# Designing a nanobody against the Glu44–Leu46 loop of a putative zinc ribbon protein

The most distinctive feature of this binding site is an exposed leucine in a target loop, with a phenylalanine just before it and a glutamate just before that. A binder here has to cover grease and answer a negative charge almost in the same place. The target is a putative zinc ribbon domain-containing protein from Methanomicrobiaceae, and the sequence used may be one domain of it. Zinc ribbons are small folds typically held together by a bound metal ion.

Target sequence: MNEQNEELFCQSCGIRIKSSDEQGTEKDGSKSPHYCSYCYMRGEFLQADITVNEMIELSAVKANKINVMPYDEAKKLNSVVIPGLKRWRE

The starting binder was a nanobody, a single antibody domain that reaches its target mainly through three loops, CDR1, CDR2 and CDR3. Residues are numbered sequentially along the chain shown, not by an antibody scheme.

Starting nanobody: DVQLQESGGGLVQAGGSLRLSCAASGSIDDFDIVGWWRQAPGKEREFVARILAGGTITLADSVKGRFTISIDSAENTLALQMNRLKPEDTAVYYCFAVKGQRYWGQGTQVTVSS

Backbone model:
């Protein structure tokens, strides 16, 4: 078991971060240890006001659009996974 | 480089209707989020309505039943139909979009008189 699994998955949308190009950025431009570039840039979430349920749906739409997974399967997985991610945990 | 340009603002009497449009320089169907925010004088910018990729629509509680948000893919525009307008709807309305970064339009003034 290794730390890479936790660091490789975006803690906002749940996608696997495959390279530093897919990492988000902090306010000072350094790479985010937690979030991908689709979600987090310059220290701010790009989808700042959306709900966890909206992120579940948005991430499922995007996974389907790039042929990773059918929408309904992605939504089911996201419903289990995304609420537990760092951004959405209280 | 994406540019957003609002139109359709103006002065309208309470109870009236107004339709805002937002033209985008890129394909509007490629954005993760498109929507509308507004800012009244002396107040923080507040959420009005959004459409997510995939078509899910969310409206602020204060405008539910009165405002409708839509995309015209053929014209590549985002619209906000505002009905039964109230003086408290008076604000600058901003078009908003997300794709790799956040984009804002310059705003269009809506003024609702008593």

The leucine is target Leu46, and its neighbors are Phe45 and Glu44. In the starting model, binder Arg102 in CDR3 paired with Glu44 and lay against Leu46, which Val98 also covered. CDR1 and CDR2 faced a target helix: binder Asp32 formed a salt bridge with Lys62, while binder Arg50 and Thr58 both engaged Glu54. Binder Ile33 sat on target Gln47.

All of these contacts, and the effects described below, were computed from predicted structures and judged at the binding interface; none was measured. Each variant was compared with the running best, which at first was the starting nanobody.

## Aspartate for Lys99, arginine for Gln101, lysine for Arg102

These edits all fell in CDR3. Lys99 had no steady contact with the target, and Gln101 only grazed Leu46. Arg102 did the real work, with its salt bridge to Glu44 and its cover over Leu46.

The variant was expected to hurt, and the starting design remained the running best. Lys102 still lay against Leu46, but the salt bridge to Glu44 was gone from the model. Asp99 came only lightly near target Tyr38, and Arg101 did no more than the glutamine had. The lost charge pairing probably contributed, though the three edits cannot be separated.

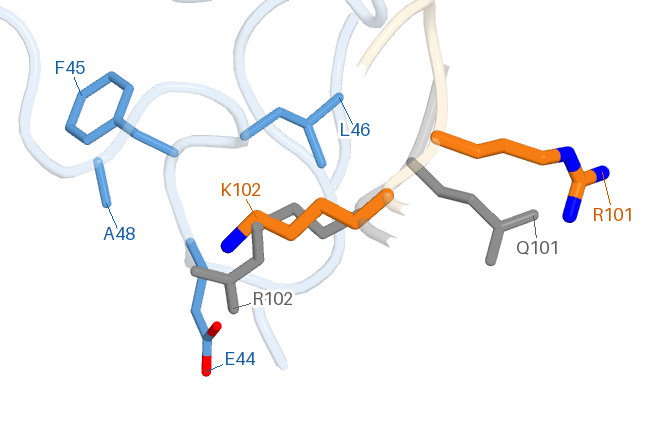
Close-up of lysine in place of Arg102 and arginine in place of Gln101, with the old side chains gray, the new ones orange, and target residues Glu44, Phe45, Leu46 and Ala48 blue. In every panel, a dashed line is a polar contact in that particular model; a bond that most other predictions lack is treated as absent in the text.

## Valine for Ala53, leucine for Thr58

Both positions are in CDR2, over the target helix. Ala53 lightly touched Leu58 and Val61, and Thr58 hydrogen-bonded to Glu54.

Together the edits were expected to hurt badly, so neither was kept. Val53 did settle against Val61, a greasy match. Leu58 of the binder, however, kept only slight contact with Glu54 and lost the hydrogen bond. A nonpolar side chain cannot answer a glutamate's charge, which is a likely part of the problem.

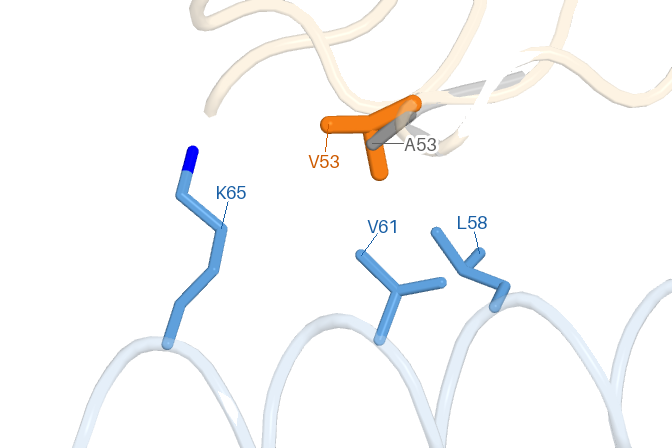
Close-up of valine in place of Ala53, with target residues Leu58, Val61 and Lys65.

## Arginine for Gly54

Gly54 is also in CDR2, next to Ala53. Having no side chain, it made only light contact with target Val61.

This single edit was expected to hurt strongly, and the running best did not change. Arg54 reached both Val61 and Tyr71, and binder Ile33 and Leu52 came to rest on target Leu58. In exchange, Asp32 lost its contact with Leu58 and its salt bridge with Lys62. The likely reason is size: a long side chain where there had been none seems to have disturbed the neighboring contacts.

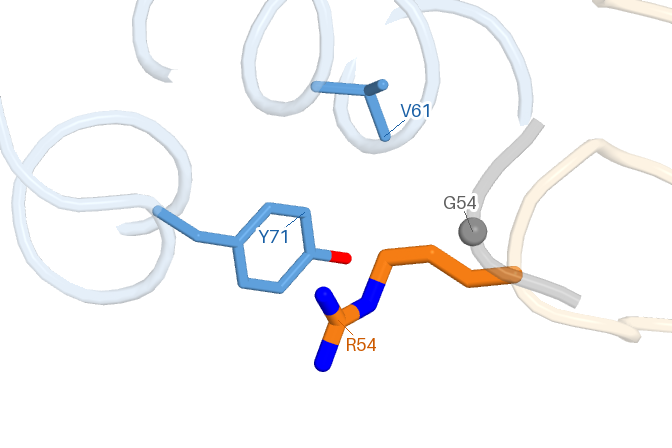
Close-up of arginine in place of Gly54, with target residues Val61 and Tyr71.

## Arginine for Asp30, leucine for Gly100, histidine for Arg102

This variant changed CDR1 and CDR3 at once. Asp30 sat loosely near target Lys65. Gly100 brushed Ser37, Met41 and Leu46, and Arg102 held Glu44 and Leu46.

The combination was expected to hurt severely and was set aside. The model gave no trustworthy placement for the new side chains, so their contacts cannot be read. One plausible factor is charge, since Arg30 would put a positive group near the positive Lys65, but the blame cannot be divided among the edits.

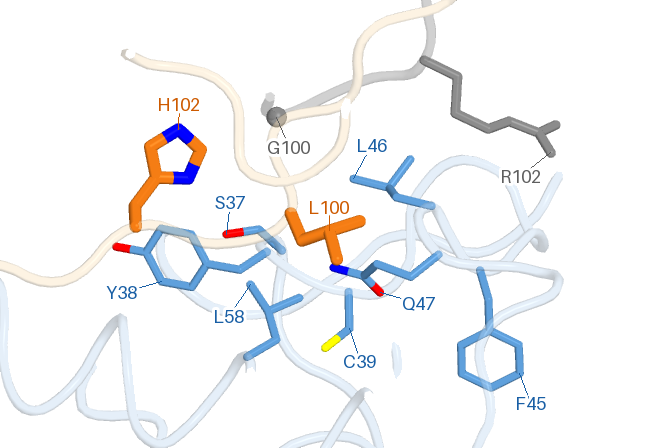
Close-up of histidine in place of Arg102 and leucine in place of Gly100, with the variant laid onto the earlier design's pose and target residues Ser37, Tyr38, Cys39, Phe45, Leu46, Gln47 and Leu58.

## Leucine for Ile33, arginine for Thr58, arginine for Gly100

Here one edit fell in each CDR. Ile33 rested on Gln47, Thr58 hydrogen-bonded to Glu54, and Gly100 made only light contact with Ser37, Met41 and Leu46.

The variant was expected to help, and it became the running best, so all three edits were carried forward. Arg58 formed a salt bridge with Glu54 and hydrogen-bonded to the backbone of Asp49. Arg100 paired with Asp21, hydrogen-bonded to Ser37 and lay against Ser37 and Tyr38. Leu33 stayed on Gln47, much as isoleucine had. Arg102 gained hydrogen bonds to the backbone of Phe45 and Leu46, while Trp37 and Arg50 gave up contacts around Asp49 and Ile50. The new pairings of opposite charge are the likeliest source of the gain, but the trial does not show how much each edit gave.

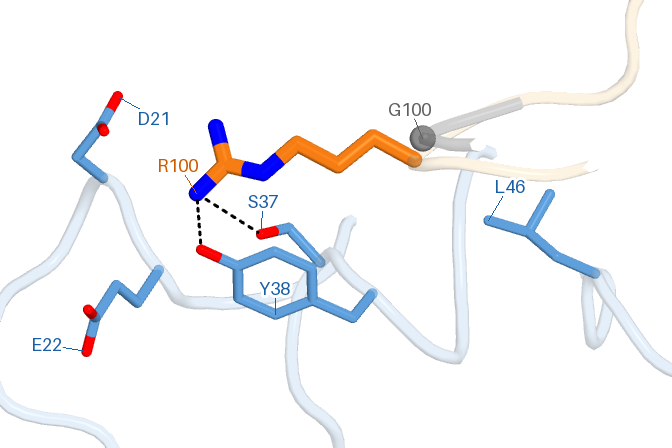
Close-up of arginine in place of Gly100, with target residues Asp21, Glu22, Ser37, Tyr38 and Leu46.

## Glutamate for Gly54

This edit returned to the bare glycine in CDR2, still only lightly in touch with Val61.

It was expected to hurt strongly, and glycine stayed. The glutamate could not be placed with confidence, so no contacts can be described. Since arginine had also done badly here, the sign of the charge does not account for both results. The extra bulk may.

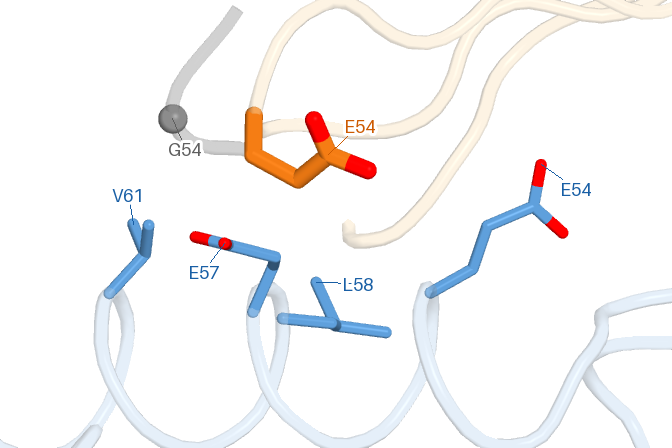
Close-up of glutamate in place of Gly54, with target residues Glu54, Glu57, Leu58 and Val61.

## Leucine for Gln101

Gln101 of CDR3 sat between two busy arginines but itself only skimmed Leu46.

Leucine here was expected to hurt, and the running best stood. Leu101 touched target Leu46 as lightly as glutamine had. Elsewhere, Val98 picked up Gln47, Leu33 let go of it, and Arg100 no longer lay against Ser37. These shifts are modest and do not clearly explain the result. Matching grease with grease on paper did not produce a closer contact in the model.

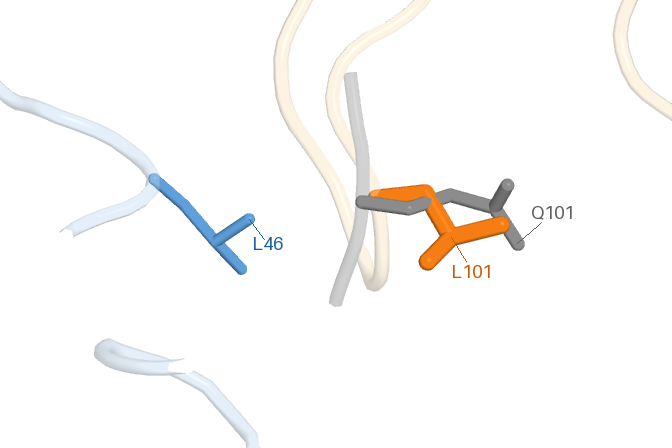
Close-up of leucine in place of Gln101, with target residue Leu46.

## Tyrosine for Asp29, isoleucine for Leu33, tyrosine for Arg58

Asp29, in CDR1, used its backbone to hydrogen-bond with Lys65. Leu33 covered Gln47, and Arg58 held Glu54 and the backbone of Asp49.

The combined edits were expected to hurt, and none was retained. Tyr58 lay against Glu54 but made neither the salt bridge nor the hydrogen bond. Tyr29 had only a loose contact with Lys65, and Ile33 kept Gln47. Trp37 and Arg50 recovered their contacts around Asp49 and Ile50, which evidently did not make up the difference. Tyrosine carries no positive charge to offer Glu54, a probable part of the cost, though the other edits may have shared in it.

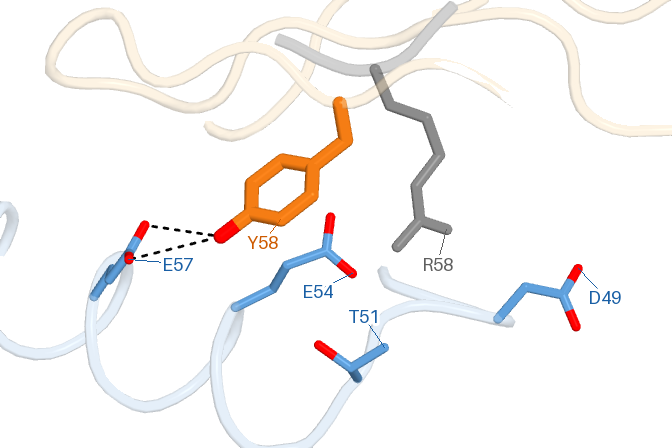
Close-up of tyrosine in place of Arg58, with target residues Asp49, Thr51, Glu54 and Glu57.

## Serine for Thr56, asparagine for Arg100

Thr56, in CDR2, hydrogen-bonded to Glu57. Arg100, in CDR3, paired with Asp21 and engaged Ser37 and Tyr38.

This pair was expected to hurt, so the running best was unchanged. Ser56 hydrogen-bonded to Glu54 instead of Glu57. Asn100 lost the link to Asp21 and made only light contact with Ser37, Met41 and Leu46, much as the original glycine had. Asparagine is shorter than arginine and uncharged, which probably explains the lost pairing. The serine edit's share remains unknown.

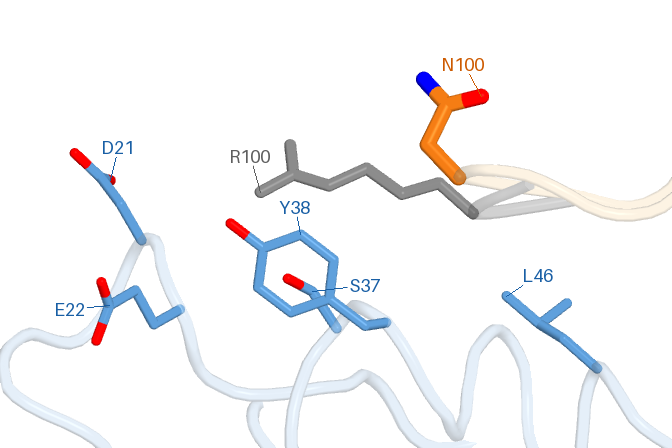
Close-up of asparagine in place of Arg100, with target residues Asp21, Glu22, Ser37, Tyr38 and Leu46.

## Tyrosine for Asp32, tryptophan for Leu52

Asp32 formed the salt bridge with Lys62 and touched Leu58. Leu52 filled space against Ile50 and Glu54.

The two larger aromatic residues together were expected to hurt severely, and both were dropped. The model was too uncertain to show where either one went. Tyrosine has no negative charge for Lys62, and tryptophan is much bulkier than leucine. Either could matter, and nothing here tells them apart.

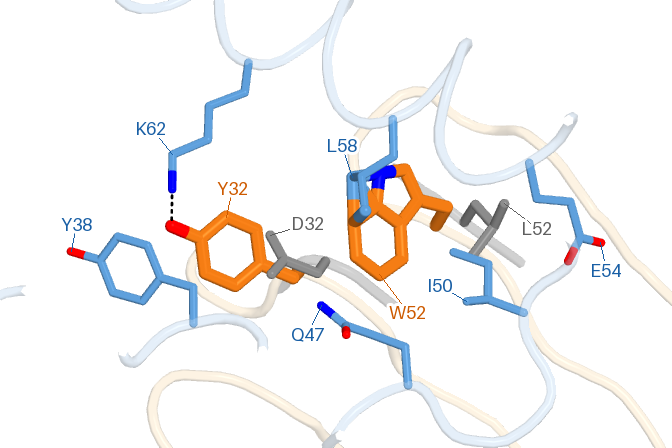
Close-up of tyrosine in place of Asp32 and tryptophan in place of Leu52, with target residues Tyr38, Gln47, Ile50, Glu54, Leu58 and Lys62.

## Tyrosine for Arg102

This variant changed Arg102 alone. In the running best it paired with Glu44, hydrogen-bonded to the backbone of Phe45 and Leu46, and covered Leu46.

The edit was expected to hurt strongly, and arginine was kept. Tyr102 still covered Leu46 and hydrogen-bonded to its backbone, and Lys99 moved onto Tyr38. What disappeared was the salt bridge to Glu44 and the bond to Phe45. Because the contact with Leu46 survived, the missing positive charge is the more likely reason.

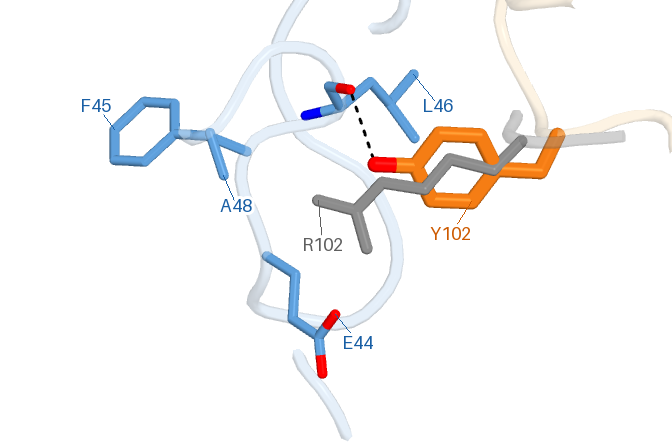
Close-up of tyrosine in place of Arg102, with target residues Glu44, Phe45, Leu46 and Ala48.

## Isoleucine for Val98

Val98, near the start of CDR3, sat against Leu46. Isoleucine is the same kind of side chain, one carbon larger.

The edit was expected to make almost no difference, and valine was retained. Ile98 covered Leu46 and also reached Gln47, while Leu33 lost its own contact with Gln47. One contact seems to have been traded for another, which fits a neutral result.

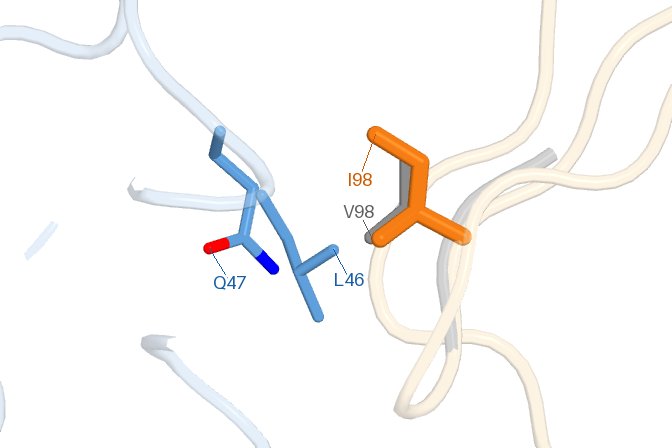
Close-up of isoleucine in place of Val98, with target residues Leu46 and Gln47.

## Arginine for Val98, lysine for Arg100, tyrosine for Arg102

All three CDR3 contact positions changed together: Val98 on Leu46, Arg100 at Asp21, Ser37 and Tyr38, and Arg102 at Glu44, Phe45 and Leu46.

The variant was expected to hurt badly and was not adopted. The loop's new side chains had no reliable position in the model. Tyrosine in place of Arg102 had already been costly alone, so it probably contributed here. The effects of Arg98 and Lys100 cannot be judged from this result.

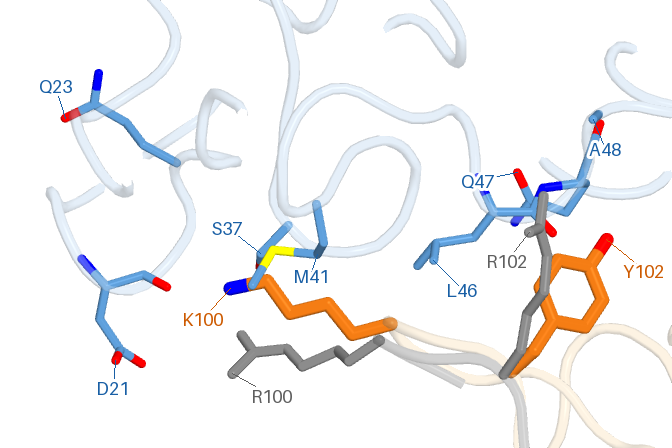
Close-up of tyrosine in place of Arg102 and lysine in place of Arg100, with the variant laid onto the earlier design's pose and target residues Asp21, Gln23, Ser37, Met41, Leu46, Gln47 and Ala48.

## Serine for Asp32

This edit tested Asp32 of CDR1 by itself, with its salt bridge to Lys62 and its contact with Leu58.

Serine was expected to hurt, and aspartate remained. Ser32 kept touching Leu58 and gained a hydrogen bond to Gln47, while nearby Asp30 formed a salt bridge with Lys65. Even so, Lys62 was left without its partner. Serine is polar but uncharged, so the lost charge pairing is the likely cause.

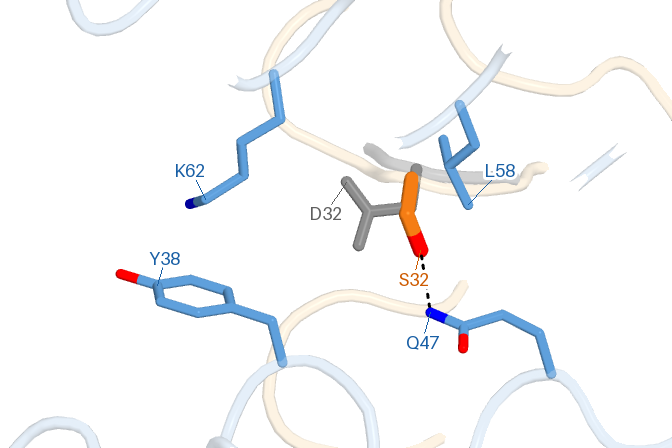
Close-up of serine in place of Asp32, with target residues Tyr38, Gln47, Leu58 and Lys62.

## Histidine for Arg100, isoleucine for Arg102

This variant replaced both CDR3 arginines, the one facing Asp21, Ser37 and Tyr38 and the one facing Glu44, Phe45 and Leu46.

It was expected to hurt strongly, and both arginines stayed. His100 kept Tyr38 but lost Asp21 and Ser37. Ile102 kept Leu46 but lost Glu44 and the backbone bonds. The greasy and aromatic contacts held while the charge pairings vanished, which probably accounts for much of the drop.

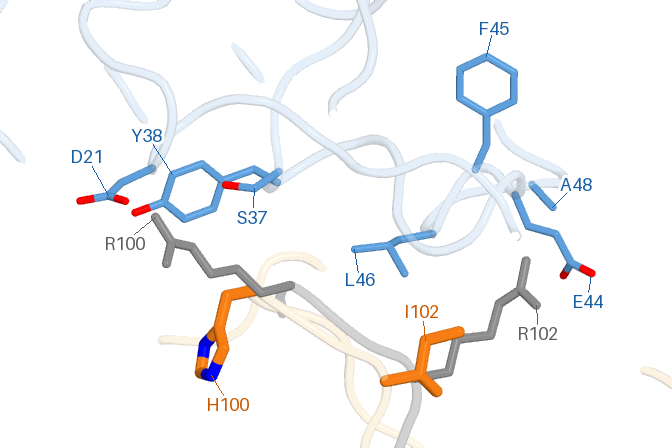
Close-up of histidine in place of Arg100 and isoleucine in place of Arg102, with target residues Asp21, Ser37, Tyr38, Glu44, Phe45, Leu46 and Ala48.

## Threonine for Leu33, tyrosine for Ala53, valine for Gln101

Leu33 covered Gln47, Ala53 lightly touched the helix around Leu58, Val61 and Lys65, and Gln101 skimmed Leu46.

Together these edits were expected to hurt severely, and the running best was left alone. Tyr53 gained broad contact with Val61, Lys62 and Lys65. But Thr33 held Gln47 only weakly, Asp29 lost its bond to Lys65, and Asp32 came away from Leu58. Val101 changed little. Threonine's smaller side chain may explain the weaker hold on Gln47, but the size of the overall loss cannot be pinned on any one edit.

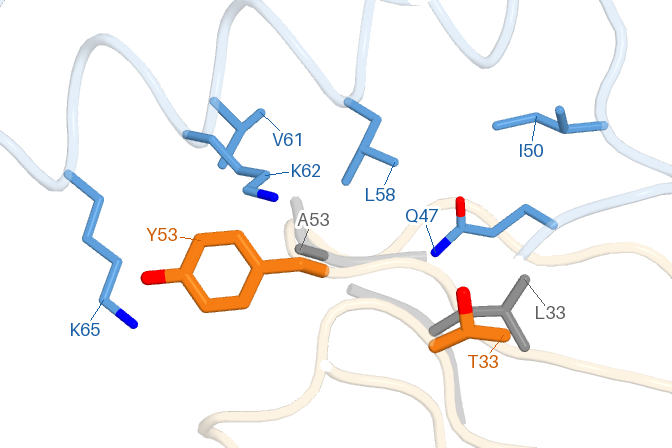
Close-up of tyrosine in place of Ala53 and threonine in place of Leu33, with target residues Gln47, Ile50, Leu58, Val61, Lys62 and Lys65.

## Phenylalanine for Lys99

Lys99, in CDR3 beside Arg100, had no steady target contact in the running best.

Phenylalanine was expected to help, and this variant became the running best, adding Phe99 to the three edits already carried. The new side chain lay against target Tyr38. Contact between two aromatic residues is the likely reason, and since this was the only edit, the gain belongs to it.

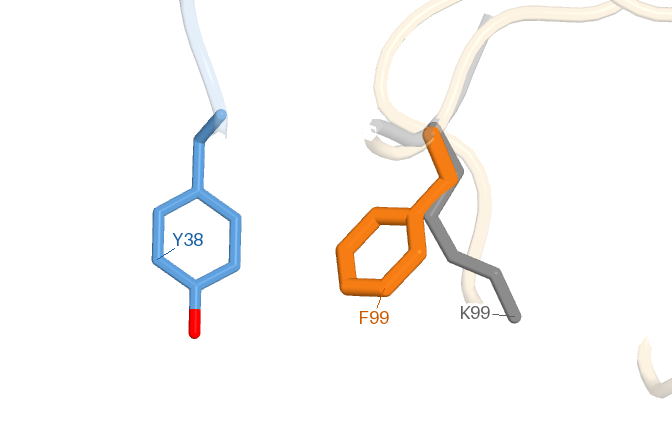
Close-up of phenylalanine in place of Lys99, with target residue Tyr38.

## Phenylalanine for Ala53, glycine for Arg102

Ala53 had its light contact with Leu58 and Val61. Arg102 still held Glu44, Leu46 and the backbone of Phe45.

The pair was expected to hurt strongly, and neither edit was kept. No dependable placement came out of the model for either residue. Glycine has no side chain with which to hold Glu44 or cover Leu46, a likely reason for much of the loss. What Phe53 did is hidden behind it.

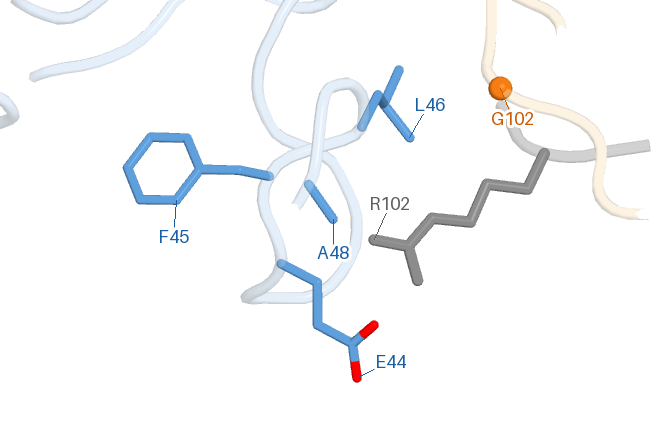
Close-up of glycine in place of Arg102, with target residues Glu44, Phe45, Leu46 and Ala48.

## Leucine for Phe31, leucine for Ala53

Phe31, in CDR1, had no steady contact with the target. Ala53 again touched Leu58 and Val61 only lightly.

This variant was expected to help, and it replaced the running best, with both leucines carried forward. Leu53 settled against Val61, while Leu31 still made no steady contact. Asp32 lost its touch on Leu58 but kept Lys62. A larger nonpolar side chain facing Val61 is a reasonable explanation, but the two edits were never separated, so Leu31 may also have mattered.

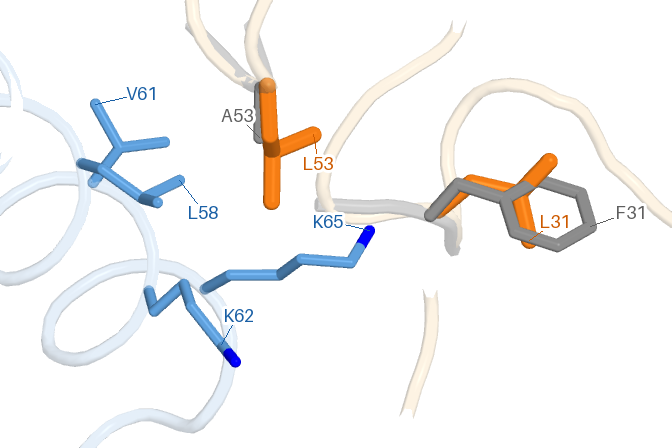
Close-up of leucine in place of Ala53 and leucine in place of Phe31, with target residues Leu58, Val61, Lys62 and Lys65.

## The final design

That last variant was the overall best, predicted to be far better than the starting nanobody. It carries Leu31, Leu33, Leu53, Arg58, Phe99 and Arg100, and its interface was modelled with confidence.

Final nanobody: DVQLQESGGGLVQAGGSLRLSCAASGSIDDLDLVGWWRQAPGKEREFVARILLGGTIRLADSVKGRFTISIDSAENTLALQMNRLKPEDTAVYYCFAVFRQRYWGQGTQVTVSS

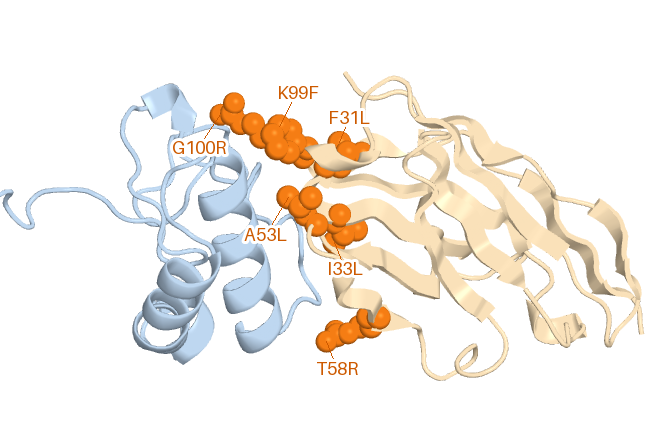
The whole final complex, with the target pale blue, the binder pale orange, and the side chains that differ from the start shown as orange spheres.

## What this target wants from a binder

The predictions favor a binder that matches the target's charges and covers the greasy patches between them. Arg102 is the clearest case. It pairs with Glu44 and covers Leu46, and every variant that replaced it was expected to hurt, including tyrosine alone. Greasy contact with Leu46 was not enough without the charge. Val98 supports the same patch, where isoleucine was predicted to do about as well.

At position 100, arginine is favored for reaching Ser37, Tyr38 and the region around Asp21. It arrived with other edits, and its replacements were never tested alone, so its own value is likely rather than shown. Next to it, an aromatic residue at position 99 suits Tyr38, and that gain was isolated.

Facing the helix, the predictions favor a negative charge at position 32 for Lys62, since serine alone was expected to cost affinity. They also favor positive charge toward Glu54, which Arg50 and Arg58 supply, although Arg58 was only ever tested in company. Leucine at position 53 suits Val61, with some doubt: it came with Leu31, while valine, tyrosine and phenylalanine there appeared only in losing combinations.

The predictions advise against any side chain at Gly54, where both arginine and glutamate were expected to hurt strongly, and against leucine in place of Gln101. They also carry a broader caution. Several losing variants gained new contacts, so an added contact is worth little if it costs a charge pairing that was already in place.